Client: The target is a bacterial DUF4258 domain-containing protein.

Target sequence: MLEVHDFTRHARERATARAFPPLVAELILDYGESRDAGDGARTYALTRASMRTLRHRAGPTLVKALEPYRSRNAYVIAAAGRVITCAYAPKPLFR

Starting minibinder: MSEKVKKLKKKYNKMAKIMAKYLDDYLKNGGDLEEYEEPFEEFILLIRIYQKERDEDKAEEAKQ

Predicted starting complex, target first:
């Protein structure tokens, strides 16, 4: 089933304030590596493996556009099909 | 590749170039997310539909 993740009003407001495009958040959710964030939530971020998968499945155009976001450690926290937060981390979240 | 998947691929490639420009503009200049919100959602759905149909097309061929 193909769905766009629901953003809470809070998450949408934070995306605007941080200049975090919803497209980037969805690609992180689709291709990102994830880890437990507690309380049924998971943290997602793009890794080099994520970018290889994206290149293979979707071609180089999006990979090139997305790389600056990966290098800035863009991440998403989501639970139950909802984006809770999207932000940029000071350090990589995954190896 | 089915004709459906070929049409989706063409539409995807066209939209991907437009979206890549928007992502670059967002990174450099900041953007009004409200103005881009609907085009981003349409493209996200396009990516997922194209990939789903392509994967199903490949899986069906592999069963032969």
């Amino acid at each position: 089933m193909l769905e766009v993740h629901d953003f809470t009003r809070h998450a949408r407001e934070r995306a605007t304030a941080r200049a975090f495009p919803p497209l980037v958040a969805e690609l992180i959710l689709d291709y990102g590596e994830s880890r437990d964030a507690g309380d049924g939530a998971r943290t997602y971020a793009l890794t080099r493996a994520s970018m290889r998968t994206l290149r293979h499945r979707a071609g180089p155009t999006l990979v090139k556009a997305l790389e600056p976001y990966r290098s800035r450690n863009a991440y998403v926290i989501a639970a139950a099909g909802r984006v809770i937060t999207c932000a940029y981390a000071p350090k990589p979240l995954f190896r | 590749m089915s004709e459906k998947v070929k049409k989706l691929k063409k539409k995807y490639n066209k939209m991907a170039k437009i979206m890549a420009k928007y992502l670059d503009d967002y990174l450099k200049n900041g953007g009004d997310l409200e103005e881009y919100e609907e085009p981003f959602e349409e493209f996200i759905l396009l990516i997922r539909i194209y990939q789903k149909e392509r994967d199903e097309d490949k899986a069906e061929e592999a069963k032969q």

Consultant: Every structure and outcome discussed here is a computed prediction, not a measurement.

Client: Does the binder change Tyr26Val reduce affinity for the target?

Consultant: No, predicted affinity increases. Valine covers target Ala19 and Pro21 as tyrosine does, and binder Leu33 now reaches both too, perhaps because the smaller side chain makes room. This design becomes the reference.

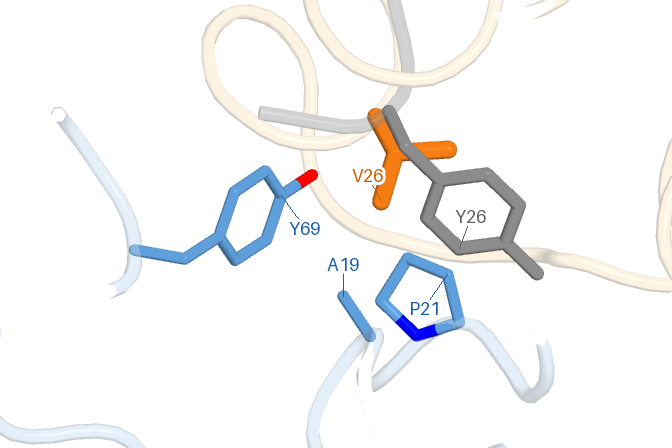
Tyr26Val near target Ala19, Pro21 and Tyr69, with the old side chain gray, the new one orange and target residues blue. Dashes in these pictures mark polar contacts in a single prediction; a bond that most other predictions lack is treated as absent in the text.

Client: Does Lys17Arg leave affinity intact?

Consultant: No, modelled affinity drops sharply. Lysine only grazes target Thr61, and the arginine design has no reliable placement on the target, so contacts don't explain the loss. Lysine stays.

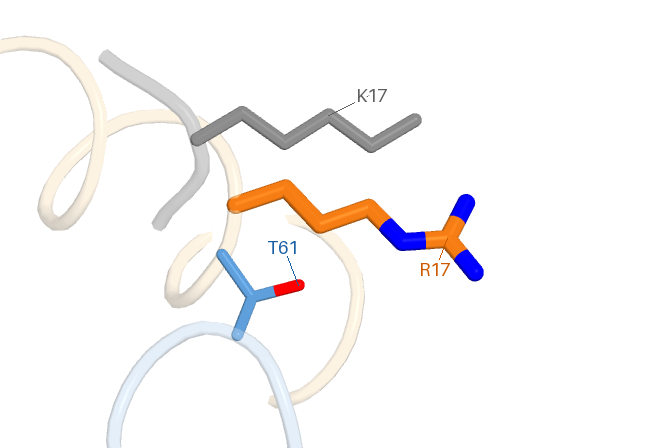
Lys17Arg beside target Thr61.

Client: Is Tyr12Phe expected to keep, gain or lose binding?

Consultant: It is expected to lose a great deal. Tyrosine rests against target Ala58 and hydrogen-bonds to its backbone. Phenylalanine lacks the hydroxyl, which may be why no dependable complex emerges. The reference stands.

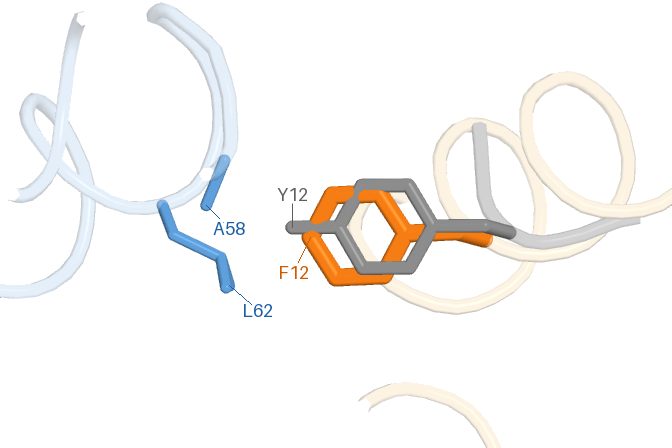
Tyr12Phe laid onto the reference pose, with target Ala58 and Leu62.

Client: Do Met15Glu, Ala16Ile and Ile44Leu together do anything to binding?

Consultant: Yes, they greatly weaken predicted binding and are dropped. In the reference, binder Met15 has no steady partner, Ala16 touches target Thr61, and Ile44 nestles among target Val4, Pro22, Leu23 and Glu26. The new design's placement is uncertain, and no single change can be blamed.

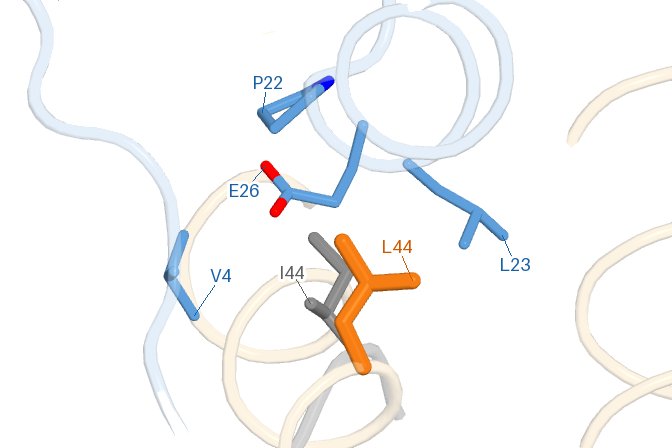
Ile44Leu laid onto the reference pose, with target Val4, Pro22, Leu23 and Glu26.

Client: Is the interaction likely to be reinforced by Gln51Leu?

Consultant: Yes, it is predicted to be reinforced. A hydrogen bond to target Tyr31 gives way to packing against target Arg57, whose long hydrocarbon stem plausibly suits leucine. Binder Leu45 also reaches target Glu3, and binder Arg48 bonds to the backbone of target Met1. This is the new reference.

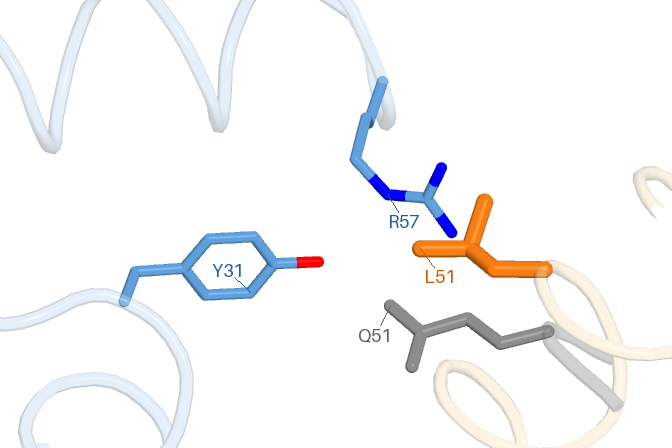
Gln51Leu with target Tyr31 and Arg57.

Client: Do Lys17Ser, Glu41Val and Asp55Gln reduce affinity?

Consultant: Yes, computed affinity falls steeply, so none is kept. Position 17 still grazes target Thr61 and position 41 still meets target Val4, but position 55 loses its salt bridge to target Arg57. That lost charge pair is a plausible cause, though it isn't isolated.

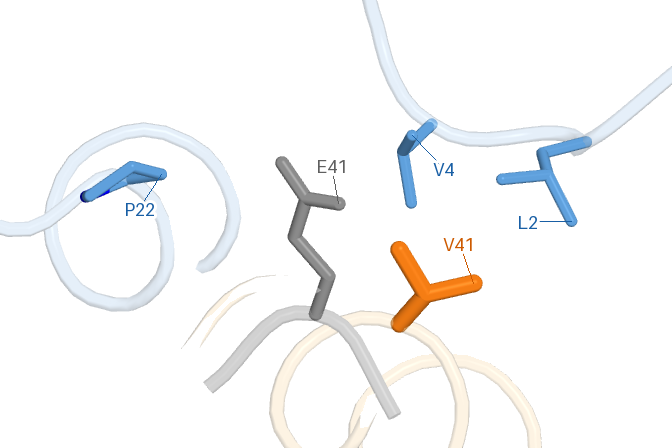
Glu41Val with target Leu2, Val4 and Pro22.

Client: Do Leu33Pro, Ile44Leu and Lys52Arg leave affinity intact?

Consultant: Yes, predicted affinity is about the same, and the reference stays. Proline keeps leucine's contacts with target Ala19, Phe20 and Pro21. Binder Leu44 holds target Leu23 and Glu26 but releases Val4 and Pro22, while neither residue at 52 has a steady partner. Ile44Leu is thus tolerable, at least in this company.

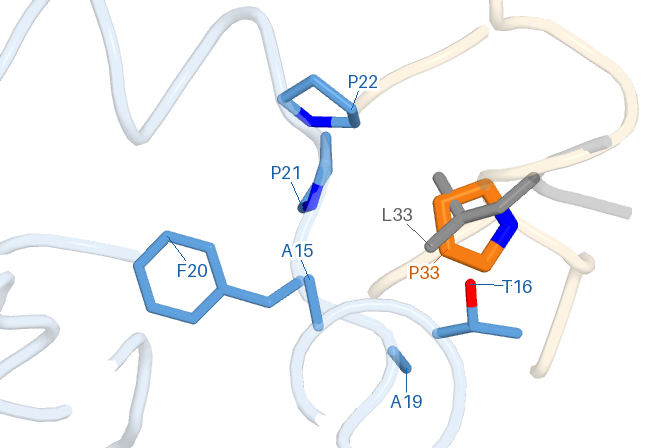
Leu33Pro with target Ala19, Phe20 and Pro21.

Client: Should Glu37Tyr, Glu41Tyr and Leu51Tyr together keep, gain or lose binding?

Consultant: A large loss is expected, and they are set aside. Binder Tyr37 touches target Arg12 and Pro22 and hydrogen-bonds to target Thr16, but forfeits the salt bridge to Arg12. Position 41 adds target Pro22 to Val4, and position 51 stays against target Arg57. The new contacts may not repay the lost charge pair and added bulk.

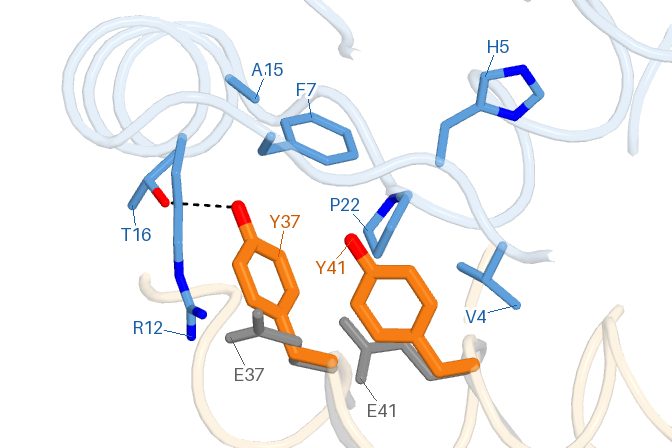
Glu37Tyr and Glu41Tyr with target Val4, Arg12, Thr16 and Pro22.

Client: Do Leu23Trp, Leu33Ile and Glu37Asp affect binding at all?

Consultant: Yes, modelled binding is far weaker, with no trustworthy bound arrangement. Binder Leu23 ordinarily fits among target Pro21, Leu23, Ala65 and Tyr69, where tryptophan may be too big. The other changes could disturb packing around target Phe20 or the bridge to target Arg12. None carries forward.

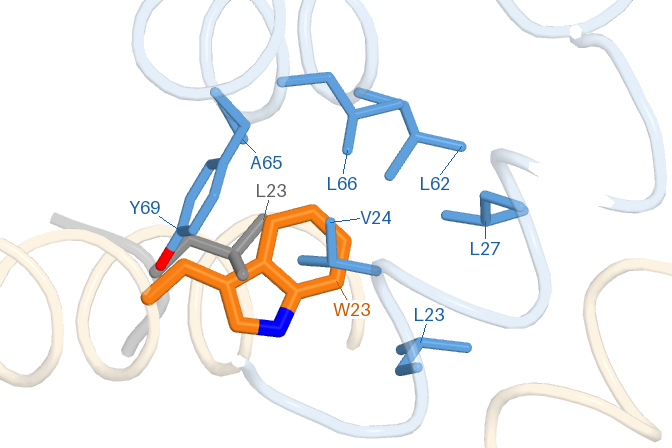
Leu23Trp with target Leu23, Leu62, Ala65, Leu66 and Tyr69.

Client: Are Ala20Phe, Leu23Trp and Ile44Val likely to reinforce the interaction?

Consultant: No, they are predicted to undermine it badly, and the reference holds. Binder Ala20 only brushes target Thr61 and Ala65, so large rings at 20 and 23 could crowd that helix, while valine shortens the reach of position 44. Without a reliable complex, this is conjecture.

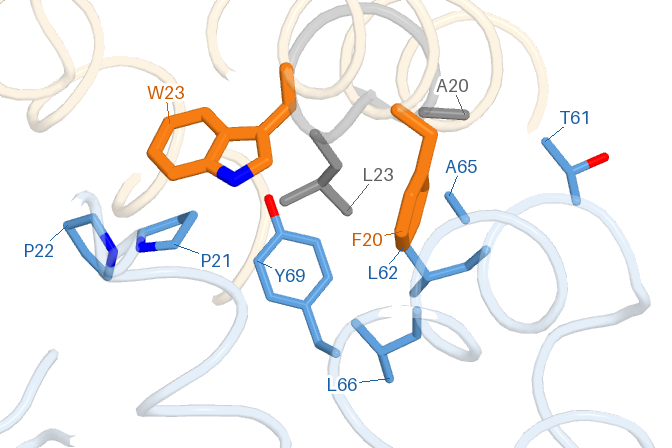
Leu23Trp and Ala20Phe laid onto the reference pose, with target Pro21, Thr61, Ala65 and Tyr69.

Client: Do Tyr12Phe, Leu33Met and Phe43Ile reduce affinity?

Consultant: Yes, predicted affinity decreases greatly, so they are discarded. Position 12 touches target Ala58 and Leu62 but loses its hydrogen bond, position 33 loses target Phe20, and position 43 loses target Leu62. Tyr12Phe is damaging alone, so it may be enough here.

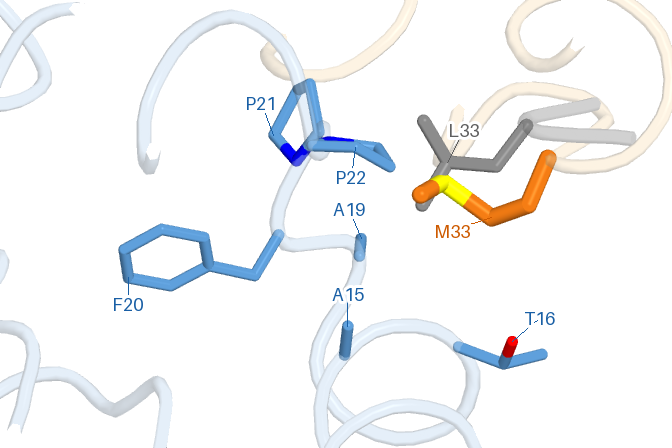
Leu33Met with target Ala19, Phe20 and Pro21.

Client: Does Leu33Pro alone leave affinity intact?

Consultant: Yes, computed affinity is essentially intact. Proline again covers target Ala19, Phe20 and Pro21, and its place near the start of the binder's second helix probably accommodates the rigid ring. The reference is unchanged.

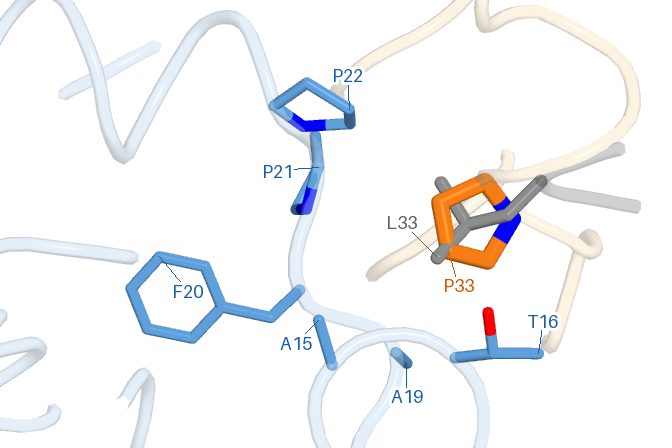
Leu33Pro near target Ala19, Phe20 and Pro21.

Client: Is Ile44Lys expected to keep, gain or lose binding?

Consultant: It is expected to lose heavily. Lysine forms a salt bridge with target Glu26 but gives up target Val4, Pro22 and Leu23. Nonpolar packing seems worth more here than a charge pair, and isoleucine stays.

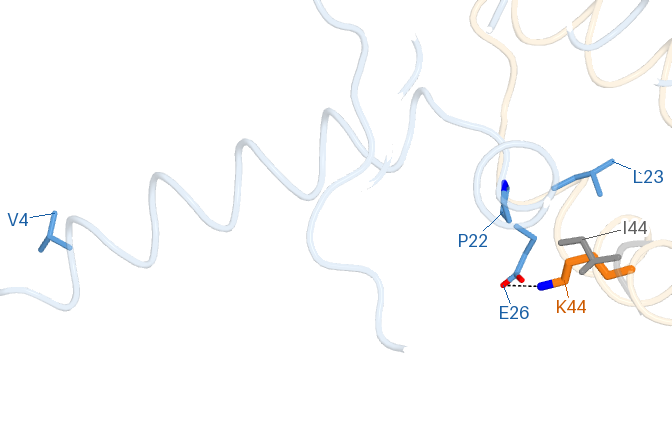
Ile44Lys with target Val4, Pro22, Leu23 and Glu26.

Client: Does Leu27Val do anything to binding?

Consultant: Not really, it is predicted to be neutral and isn't adopted. Valine retains target Pro68, Tyr69 and Arg72, and its backbone gains a hydrogen bond to that tyrosine. A smaller nonpolar residue apparently suffices.

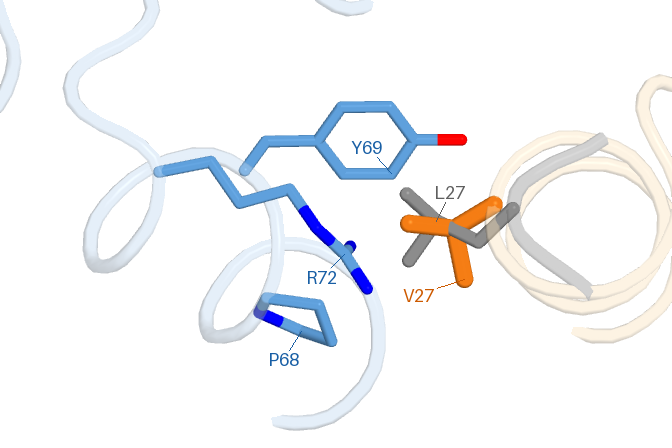
Leu27Val with target Pro68, Tyr69 and Arg72.

Client: Is Tyr12Gln likely to reinforce the interaction?

Consultant: No, the modelled interaction is severely undermined, so tyrosine remains. Glutamine keeps both the packing and the backbone hydrogen bond at target Ala58, so those contacts don't explain it. Given the phenylalanine result, ring and hydroxyl may be needed together.

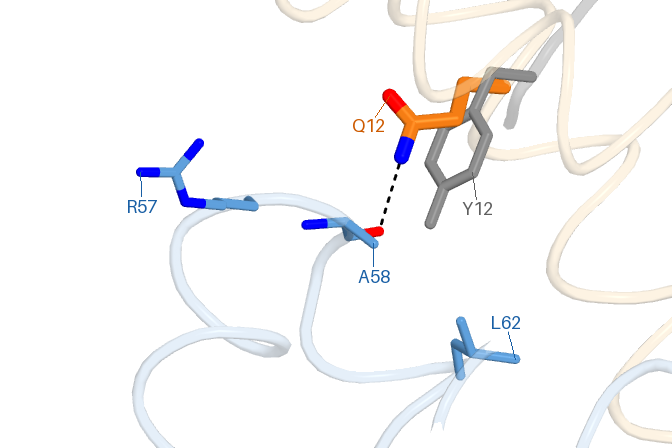
Tyr12Gln with target Arg57, Ala58 and Leu62.

Client: Does Leu45Ile reduce affinity?

Consultant: No, predicted affinity seems steady. Isoleucine loses leucine's contact with target Glu3, suggesting that it contributes little. The reference keeps leucine.

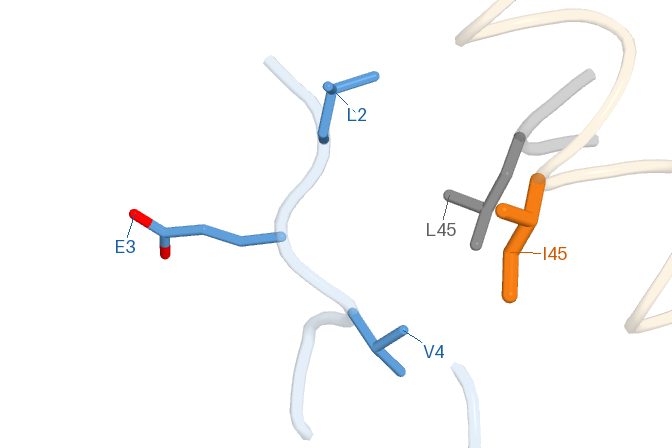
Leu45Ile with target Leu2, Glu3 and Val4.

Client: Do Met19Thr, Leu33Pro and Lys52Arg leave affinity intact?

Consultant: Predicted affinity actually increases, and all three are kept. Threonine only skims target Leu23, which methionine lies against. Proline preserves the contacts at 33, and position 52 still has no steady partner. Binder Ile44 trades target Val4 and Pro22 for target Leu27. Leu33Pro is neutral alone, but neither other change is isolated, and the contacts don't clearly explain the gain.

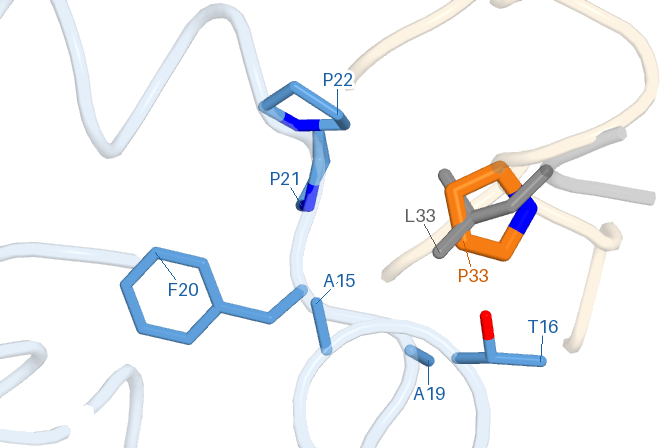
Leu33Pro beside target Ala19, Phe20 and Pro21.

Client: Which design is best overall?

Consultant: This one, carrying Met19Thr, Tyr26Val, Leu33Pro, Gln51Leu and Lys52Arg. It is predicted to bind far better than the start, with a confidently modelled interface.

Final sequence: MSEKVKKLKKKYNKMAKITAKYLDDVLKNGGDPEEYEEPFEEFILLIRIYLRERDEDKAEEAKQ

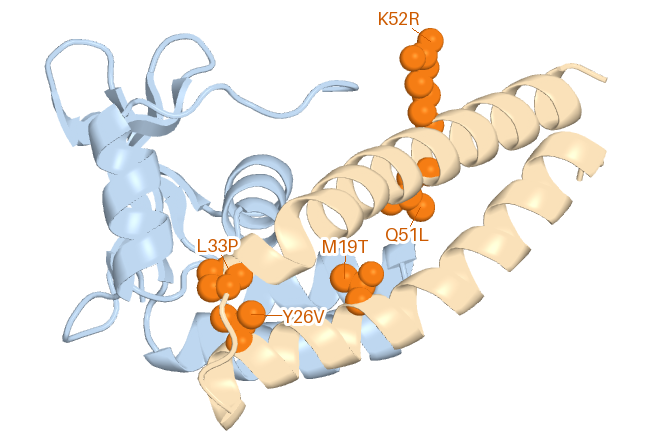
The final complex, with the target pale blue, the binder pale orange and side chains that differ from the start as orange spheres.

Client: What does this target want from a binder?

Consultant: The predictions favor a nonpolar center, with binder Leu23, Phe40, Phe43 and Ile44 around target Leu23. They favor compact valine at 26 and accept leucine or proline at 33, both against target Ala19 and Pro21. Leucine or valine suits position 27 beside target Tyr69, and leucine suits 51 against target Arg57.

Around these, the favored designs keep binder Tyr12 bonded to the backbone of target Ala58, plus salt bridges from binder Glu37 to target Arg12, binder Arg48 to target Glu26 and Asp30, and binder Asp55 to target Arg57. The predictions argue against phenylalanine or glutamine at binder position 12, arginine at 17 and lysine at 44. Less certainly, since those changes come in groups, they disfavor large rings at 20 and 23 and removing the negative charges at 37 and 55.